Designing a nanobody against a UspA domain protein

The target was a UspA domain-containing protein from Burkholderiales. Its site was a largely helical surface, with a hydrophobic patch beside a run of acidic residues.

Target sequence: MTRILVPIEPEEPARTRSAIEQVVRMRRSDRVTVRLLRVQPKVSGHVAMLFSARELLELQLEAGAEDLQYAQRLLDLAGVPYASTVLVGRTAETIAMAARDYGCDRIVFGRDEPGLAGRIFGSLAQQVRQHLGASGDPQVIGS

Starting nanobody: QVQLQESGGGLVQAGGSLRLSCAASGNPSAFPAMGWYRQAPGKEREFVAAISRAGITNYADSVKGRFTISRDNAKNTVYLQMNSLKPEDTAVYYCASLLRGYWGQGTQVTVSS

Co-folded model of the target and the binder:
Amino acid sequence: MTRILVPIEPEEPARTRSAIEQVVRMRRSDRVTVRLLRVQPKVSGHVAMLFSARELLELQLEAGAEDLQYAQRLLDLAGVPYASTVLVGRTAETIAMAARDYGCDRIVFGRDEPGLAGRIFGSLAQQVRQHLGASGDPQVIGS
Amino acid sequence: QVQLQESGGGLVQAGGSLRLSCAASGNPSAFPAMGWYRQAPGKEREFVAAISRAGITNYADSVKGRFTISRDNAKNTVYLQMNSLKPEDTAVYYCASLLRGYWGQGTQVTVSS
């Protein structure tokens, strides 16, 4: 049973589609479990003072749930079961932590559109690899 | 792509009124809490007002009773009604997505005495 984490960036739908297509292909050759992850950014201290802690959490979870809807629809159409998780934190660090905490074997990011911009500024996949360290790391797939 | 576009700024006499609008486009999950900030020449940007998707509002003390923030969720638009304007209200006004840190380009409000 291969445990797959799929981090979702809602501003990159083509990457999401690519990641889901990869997961669907993996399921044809292996038994897999799929977990979608959205990491909500932390808010500034000023913003945290404008709302109660309860209101802020509700707003964050609702926005994160909305961010996952496109990936969920793709998996539903493919008949692939999945779990979904919304976390709050720094993106790459939180993805690495979640992969370890859930015992994931693979983290699948998908592929960017062709171009140099992602390579010049570094990719989220590379940042996650840096946070995972040397021993027992899940395989990071995509760029 | 998330974009915020302010409009409705201009020149108004002290005691007058102006209504600012902020049209939000892109992923609706970027707009669960919206705000207005302003920056006068030579000053730091300061908070004016905030509103959640549920309609919970907050105001800076300097504008309470004079300014009203509202939103139309169907149009993804946030408004700032500014009444009883003072020369001290002169600034560039910015719309912001509070949870995601997106900002508009700003709209100039000038209050003449």

Both chains are numbered sequentially, without an antibody numbering scheme. All structures and binding outcomes here were predicted by computation, and none was measured in an assay.

At the start, the nanobody's framework residues Y37, F47 and nearby N58 of CDR2 met target H46 and L50. Its CDR3 leucines covered hydrophobic side chains, while its R53 formed salt bridges with target E62 and E66. Each trial mutated the best nanobody so far, called the reference.

Trial 1 made L99V and R100G in CDR3. L99 had rested on target V43 and L59. R100 had contacted target Q40 and P41 and paired with D67, close to the like charge of target R38. Predicted binding was essentially unchanged, and the reference stayed. Valine reached target P41, V43 and Q60, while glycine only grazed P41. Losing the salt bridge may have been offset by relief from repulsion.

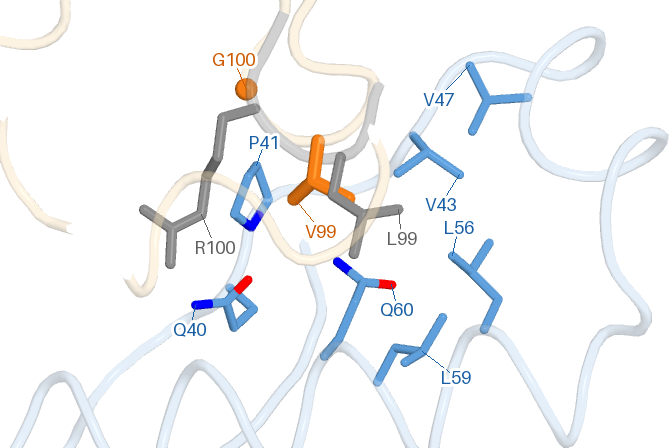
L99V and R100G near target P41, V43 and L59, with old side chains gray, new ones orange and target residues blue. In every panel, a dashed line is a polar contact in that particular model; some don't hold up in repeat predictions, and the text doesn't count them.

Trial 2 combined L98A with R100Y, replacing the same arginine and a CDR3 leucine that lay against target V47 and F51. Computed binding went down sharply. No reliable pose emerged, so neither the new contacts nor the responsible mutation could be identified.

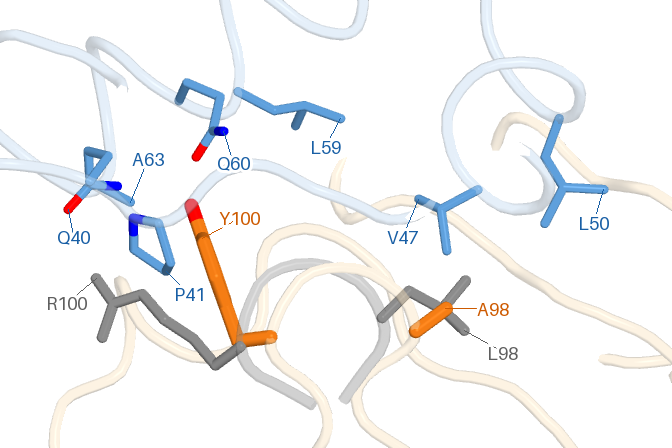
L98A and R100Y laid onto the reference pose, near target Q40, V47 and A63.

Trial 3 paired P32A in CDR1 with I56R in CDR2. The proline had touched target L59, and the isoleucine target E55. The variant ranked about level and was not kept. Alanine still met L59, and arginine formed a salt bridge with E55 and a hydrogen bond to the target L50 backbone. However, the pose shifted and binder S29 lost its hydrogen bond to target D67, so gains and losses may have cancelled.

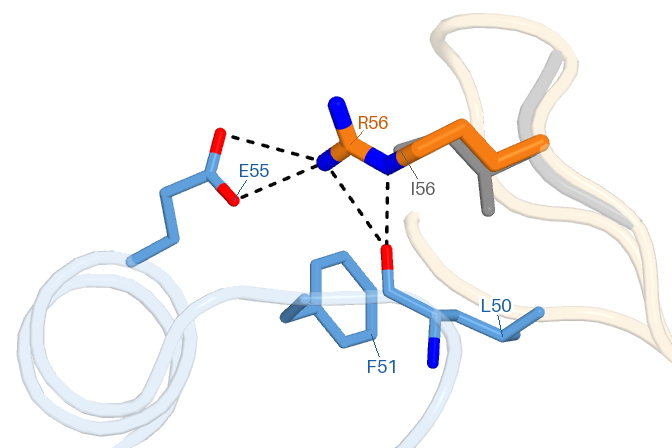
I56R beside target L50, F51 and E55, with the old binder laid onto the new pose.

Trial 4 again replaced the proline on target L59, combining P32A with M34L at a CDR1 position without steady target contact. Predicted binding improved, and this became the reference. A32 only brushed target L59 and A63, and L34 made no lasting contact. The contacts did not explain the gain, which may have come from how CDR1 was shaped or supported.

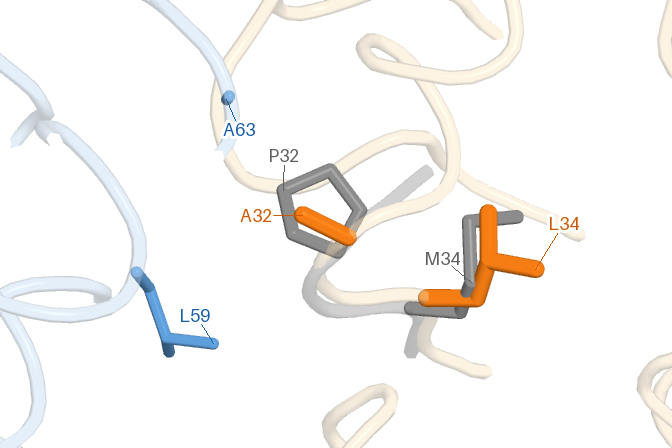
P32A and M34L with target L59 and A63.

Trial 5 introduced L99Y and R100K. In the reference, L99 lay on target L59 and Q60, and R100 paired with target D67 near R38. The variant ranked far lower. Tyrosine kept the leucine's contacts and added target V43, but lysine lost the salt bridge while staying near R38. Uncompensated repulsion was a plausible cause, as was the ring's bulk.

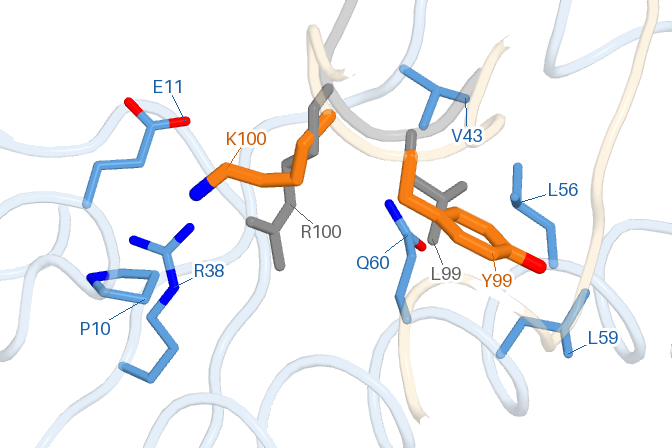
L99Y and R100K near target R38, V43, L59 and Q60.

Trial 6 tested R100Q alone, removing the charge that sat near both target D67 and R38. Computed binding went up, and the mutation was carried forward. Glutamine made only slight contact with target A63. In this setting, the salt bridge was apparently not worth the cost of holding a positive charge near R38.

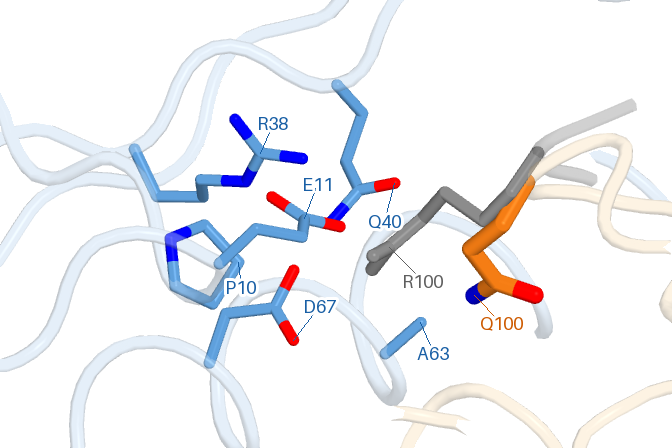
R100Q among target R38, Q40, A63 and D67.

In trial 7, L98V shortened the leucine that touched target V47 and F51. Predicted binding was greatly reduced. Valine kept V47 but missed F51, and binder S52 also lost contact with that ring. A shorter side chain, branched close to the backbone, probably filled this hydrophobic space poorly.

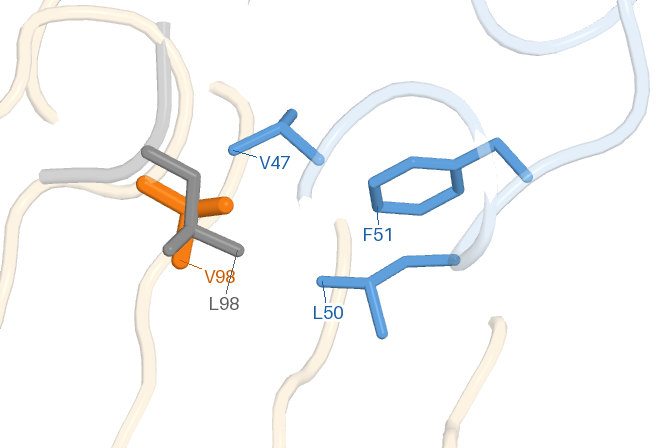
L98V beside target V47, L50 and F51.

Trial 8 made A33P in CDR1 and S52T in CDR2. Both original residues touched target F51, and the serine also met L59. The pair ranked lower. The replacements kept those contacts, but binder F47, I56 and L98 lost theirs with target H46, E55 and F51, respectively. Extra bulk from either mutation may have disturbed the surrounding fit.

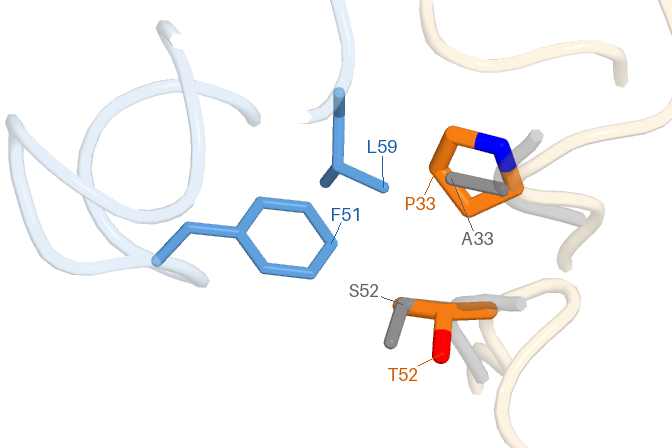
A33P and S52T with target F51 and L59.

Trial 9 combined L98A and L99P, replacing the leucines on target V47 and F51 and on L59 and Q60. Computed binding fell steeply, and the nanobody could not be placed with confidence. Lost hydrophobic surface or proline's constraint on the backbone could each have contributed.

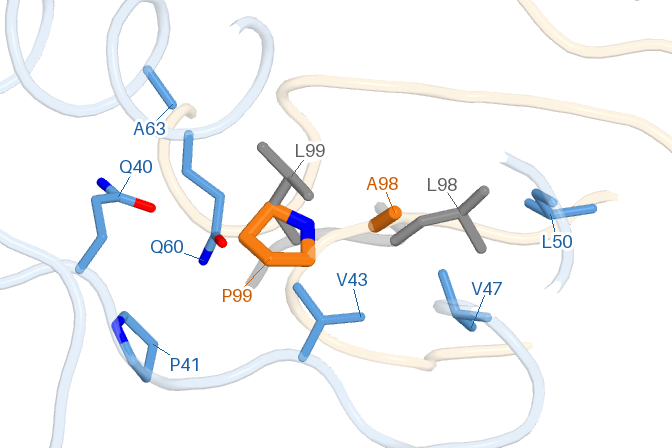
L98A and L99P near target V43, V47 and Q60.

In trial 10, L98G removed the side chain facing target V47 and F51 altogether. The design ranked far below the reference. Glycine barely reached target V43 and V47, the pose moved, and binder Y37 lost its hydrogen bond and packing with target H46. The leucine therefore seemed to help seat the whole nanobody.

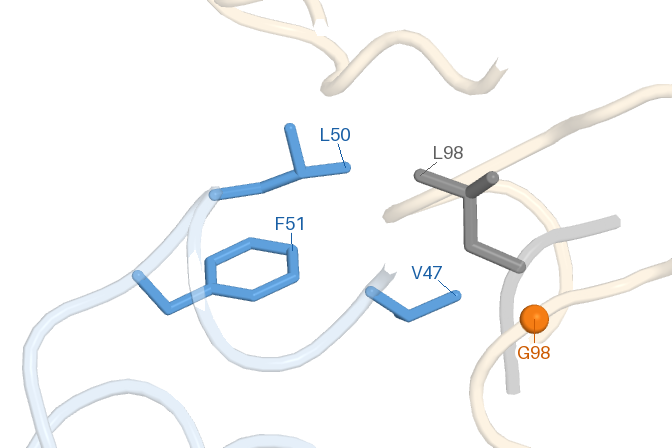
L98G near target V47, L50 and F51.

Trial 11 made A32P, restoring proline where alanine had lightly touched target L59 and A63. Predicted binding was much reduced, although proline packed more fully against both residues. More contact did not mean a better design. This isolated change supported alanine at 32, perhaps because proline restricted CDR1 unfavorably.

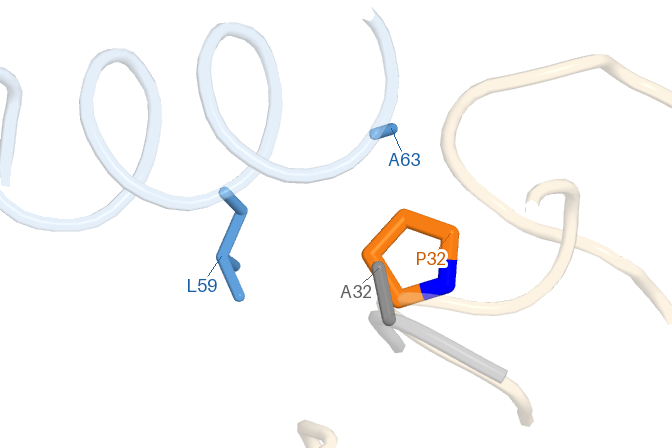
A32P beside target L59 and A63.

Trial 12 tested L99N at the leucine resting on target L59 and Q60. Computed binding went down. Asparagine only skimmed target P41, V43, L59 and A63, and binder L98 lost F51 as a target contact. A polar amide was probably a poor match for these nonpolar neighbors.

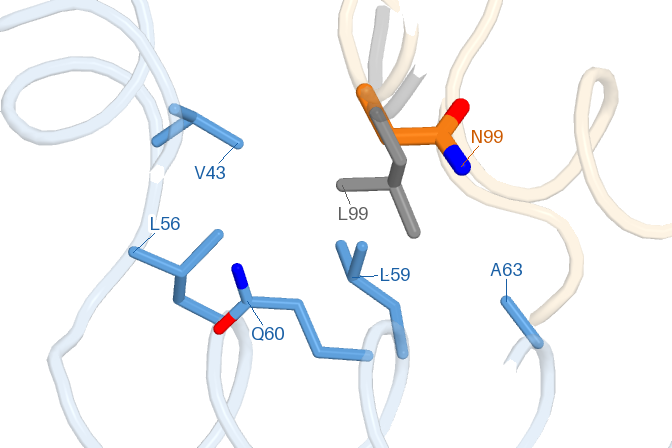
L99N among target V43, L59, Q60 and A63.

Trial 13 paired P28N in CDR1 with S52M. The proline had grazed target E66, and the serine had met target F51 and L59. This variant ranked lower. Asparagine likewise grazed E66, while methionine spread across target F51, E55, L56 and L59. Binder A33 and L98 both lost contact with the target's F51, suggesting crowding, although neither mutation was tested alone.

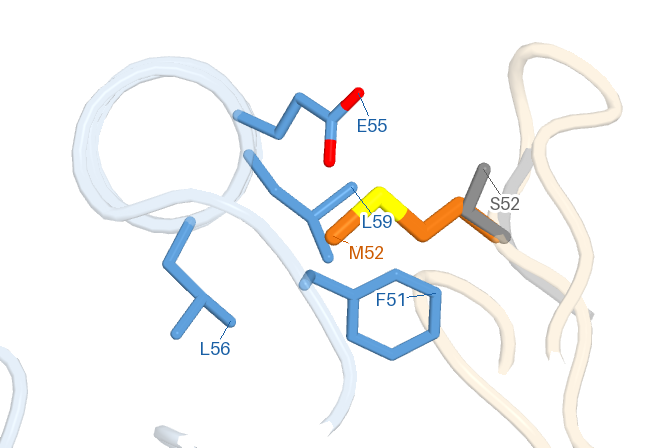
S52M against target F51, E55, L56 and L59.

Trial 14 combined F31L in CDR1 with Q100R. The phenylalanine had no steady target contact, and the glutamine had just brushed target A63. Predicted binding improved, giving a new reference. L31 made no steady contact either, but arginine now formed a salt bridge with target E11, with no close approach to R38. Binder N27 gained contact with target P10, and binder P28 with target E66 and D67. A rearranged CDR1 may have given arginine a better setting than before, but the mutations' contributions could not be separated.

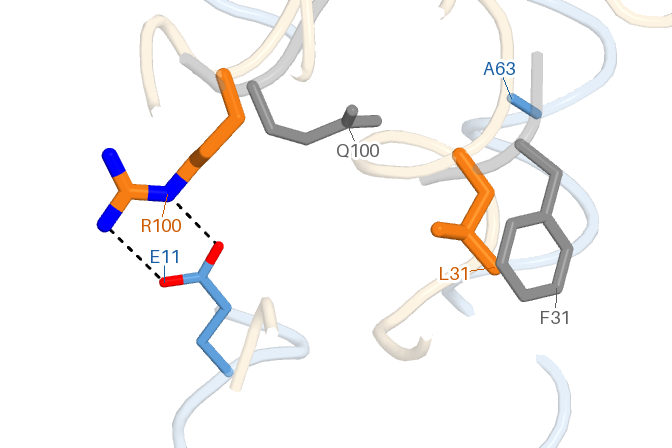
F31L and Q100R with target E11 and A63.

Trial 15 made L34M, at a position still lacking steady target contact. Computed binding went down. Methionine also stayed off the target, yet binder P28 lost its packing on target E66 and D67, and binder R100 regained its earlier links to target Q40 and D67. Leucine probably helped indirectly, by supporting the loops.

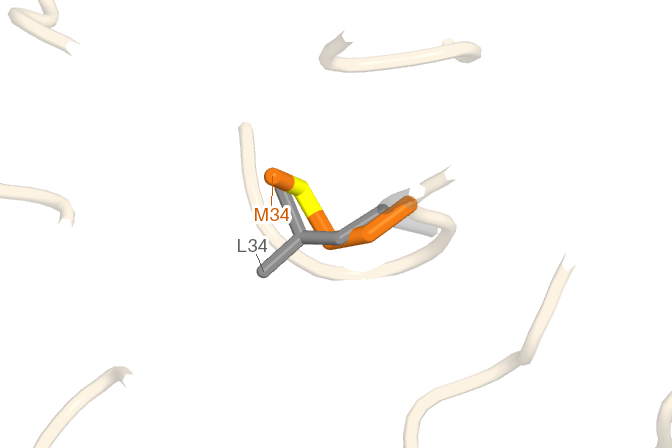
L34M, with no target residue close enough to be drawn.

Trial 16 introduced N58D and L98I. N58 had touched target L50 and hydrogen-bonded to its backbone, while L98 lay on target V47. Predicted binding was sharply reduced. In a shifted pose, aspartate bonded to target H46 and touched M49 instead, while isoleucine kept V47. Aspartate cannot donate a hydrogen bond as asparagine does, and isoleucine branches like valine, so either could have been responsible.

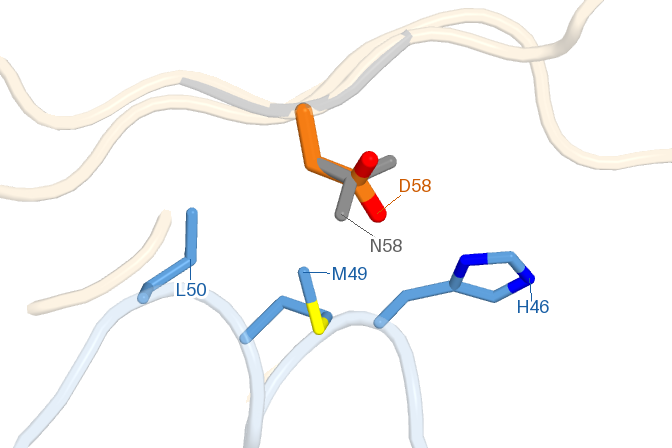
N58D near target H46, M49 and L50, with the old binder laid onto the new pose.

The best design came from trial 14. It carried F31L, P32A and M34L, with position 100 back at arginine, and ranked far above the start with a confidently predicted interface.

Final nanobody: QVQLQESGGGLVQAGGSLRLSCAASGNPSALAALGWYRQAPGKEREFVAAISRAGITNYADSVKGRFTISRDNAKNTVYLQMNSLKPEDTAVYYCASLLRGYWGQGTQVTVSS

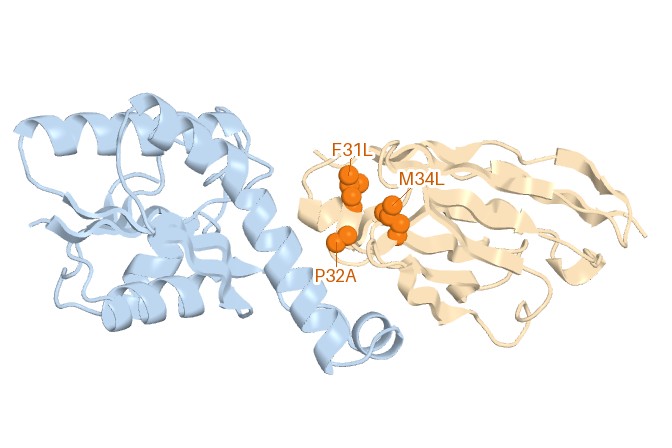
The final complex, with the target pale blue, the binder pale orange and side chains that differ from the start as orange spheres.

Against this target, the predictions favored leucine at binder position 98, on target V47, and a nonpolar residue at 99. Small binder residues at 33 and 52 suited target F51. Binder Y37, F47 and N58 held target H46 and L50, though they were never varied alone. On the acidic side, binder N27 and S29 hydrogen-bonded to target D67, and binder R53 paired with target E62 and E66. Arginine at 100 was favored together with L31, when it reached target E11; near target R38, neutral glutamine ranked higher.

The predictions also favored alanine at binder 32 and leucine at 34, despite their having little or no target contact. They argued against shrinking L98, placing asparagine at 99, or restoring proline at 32 or methionine at 34, and more tentatively against added bulk around target F51.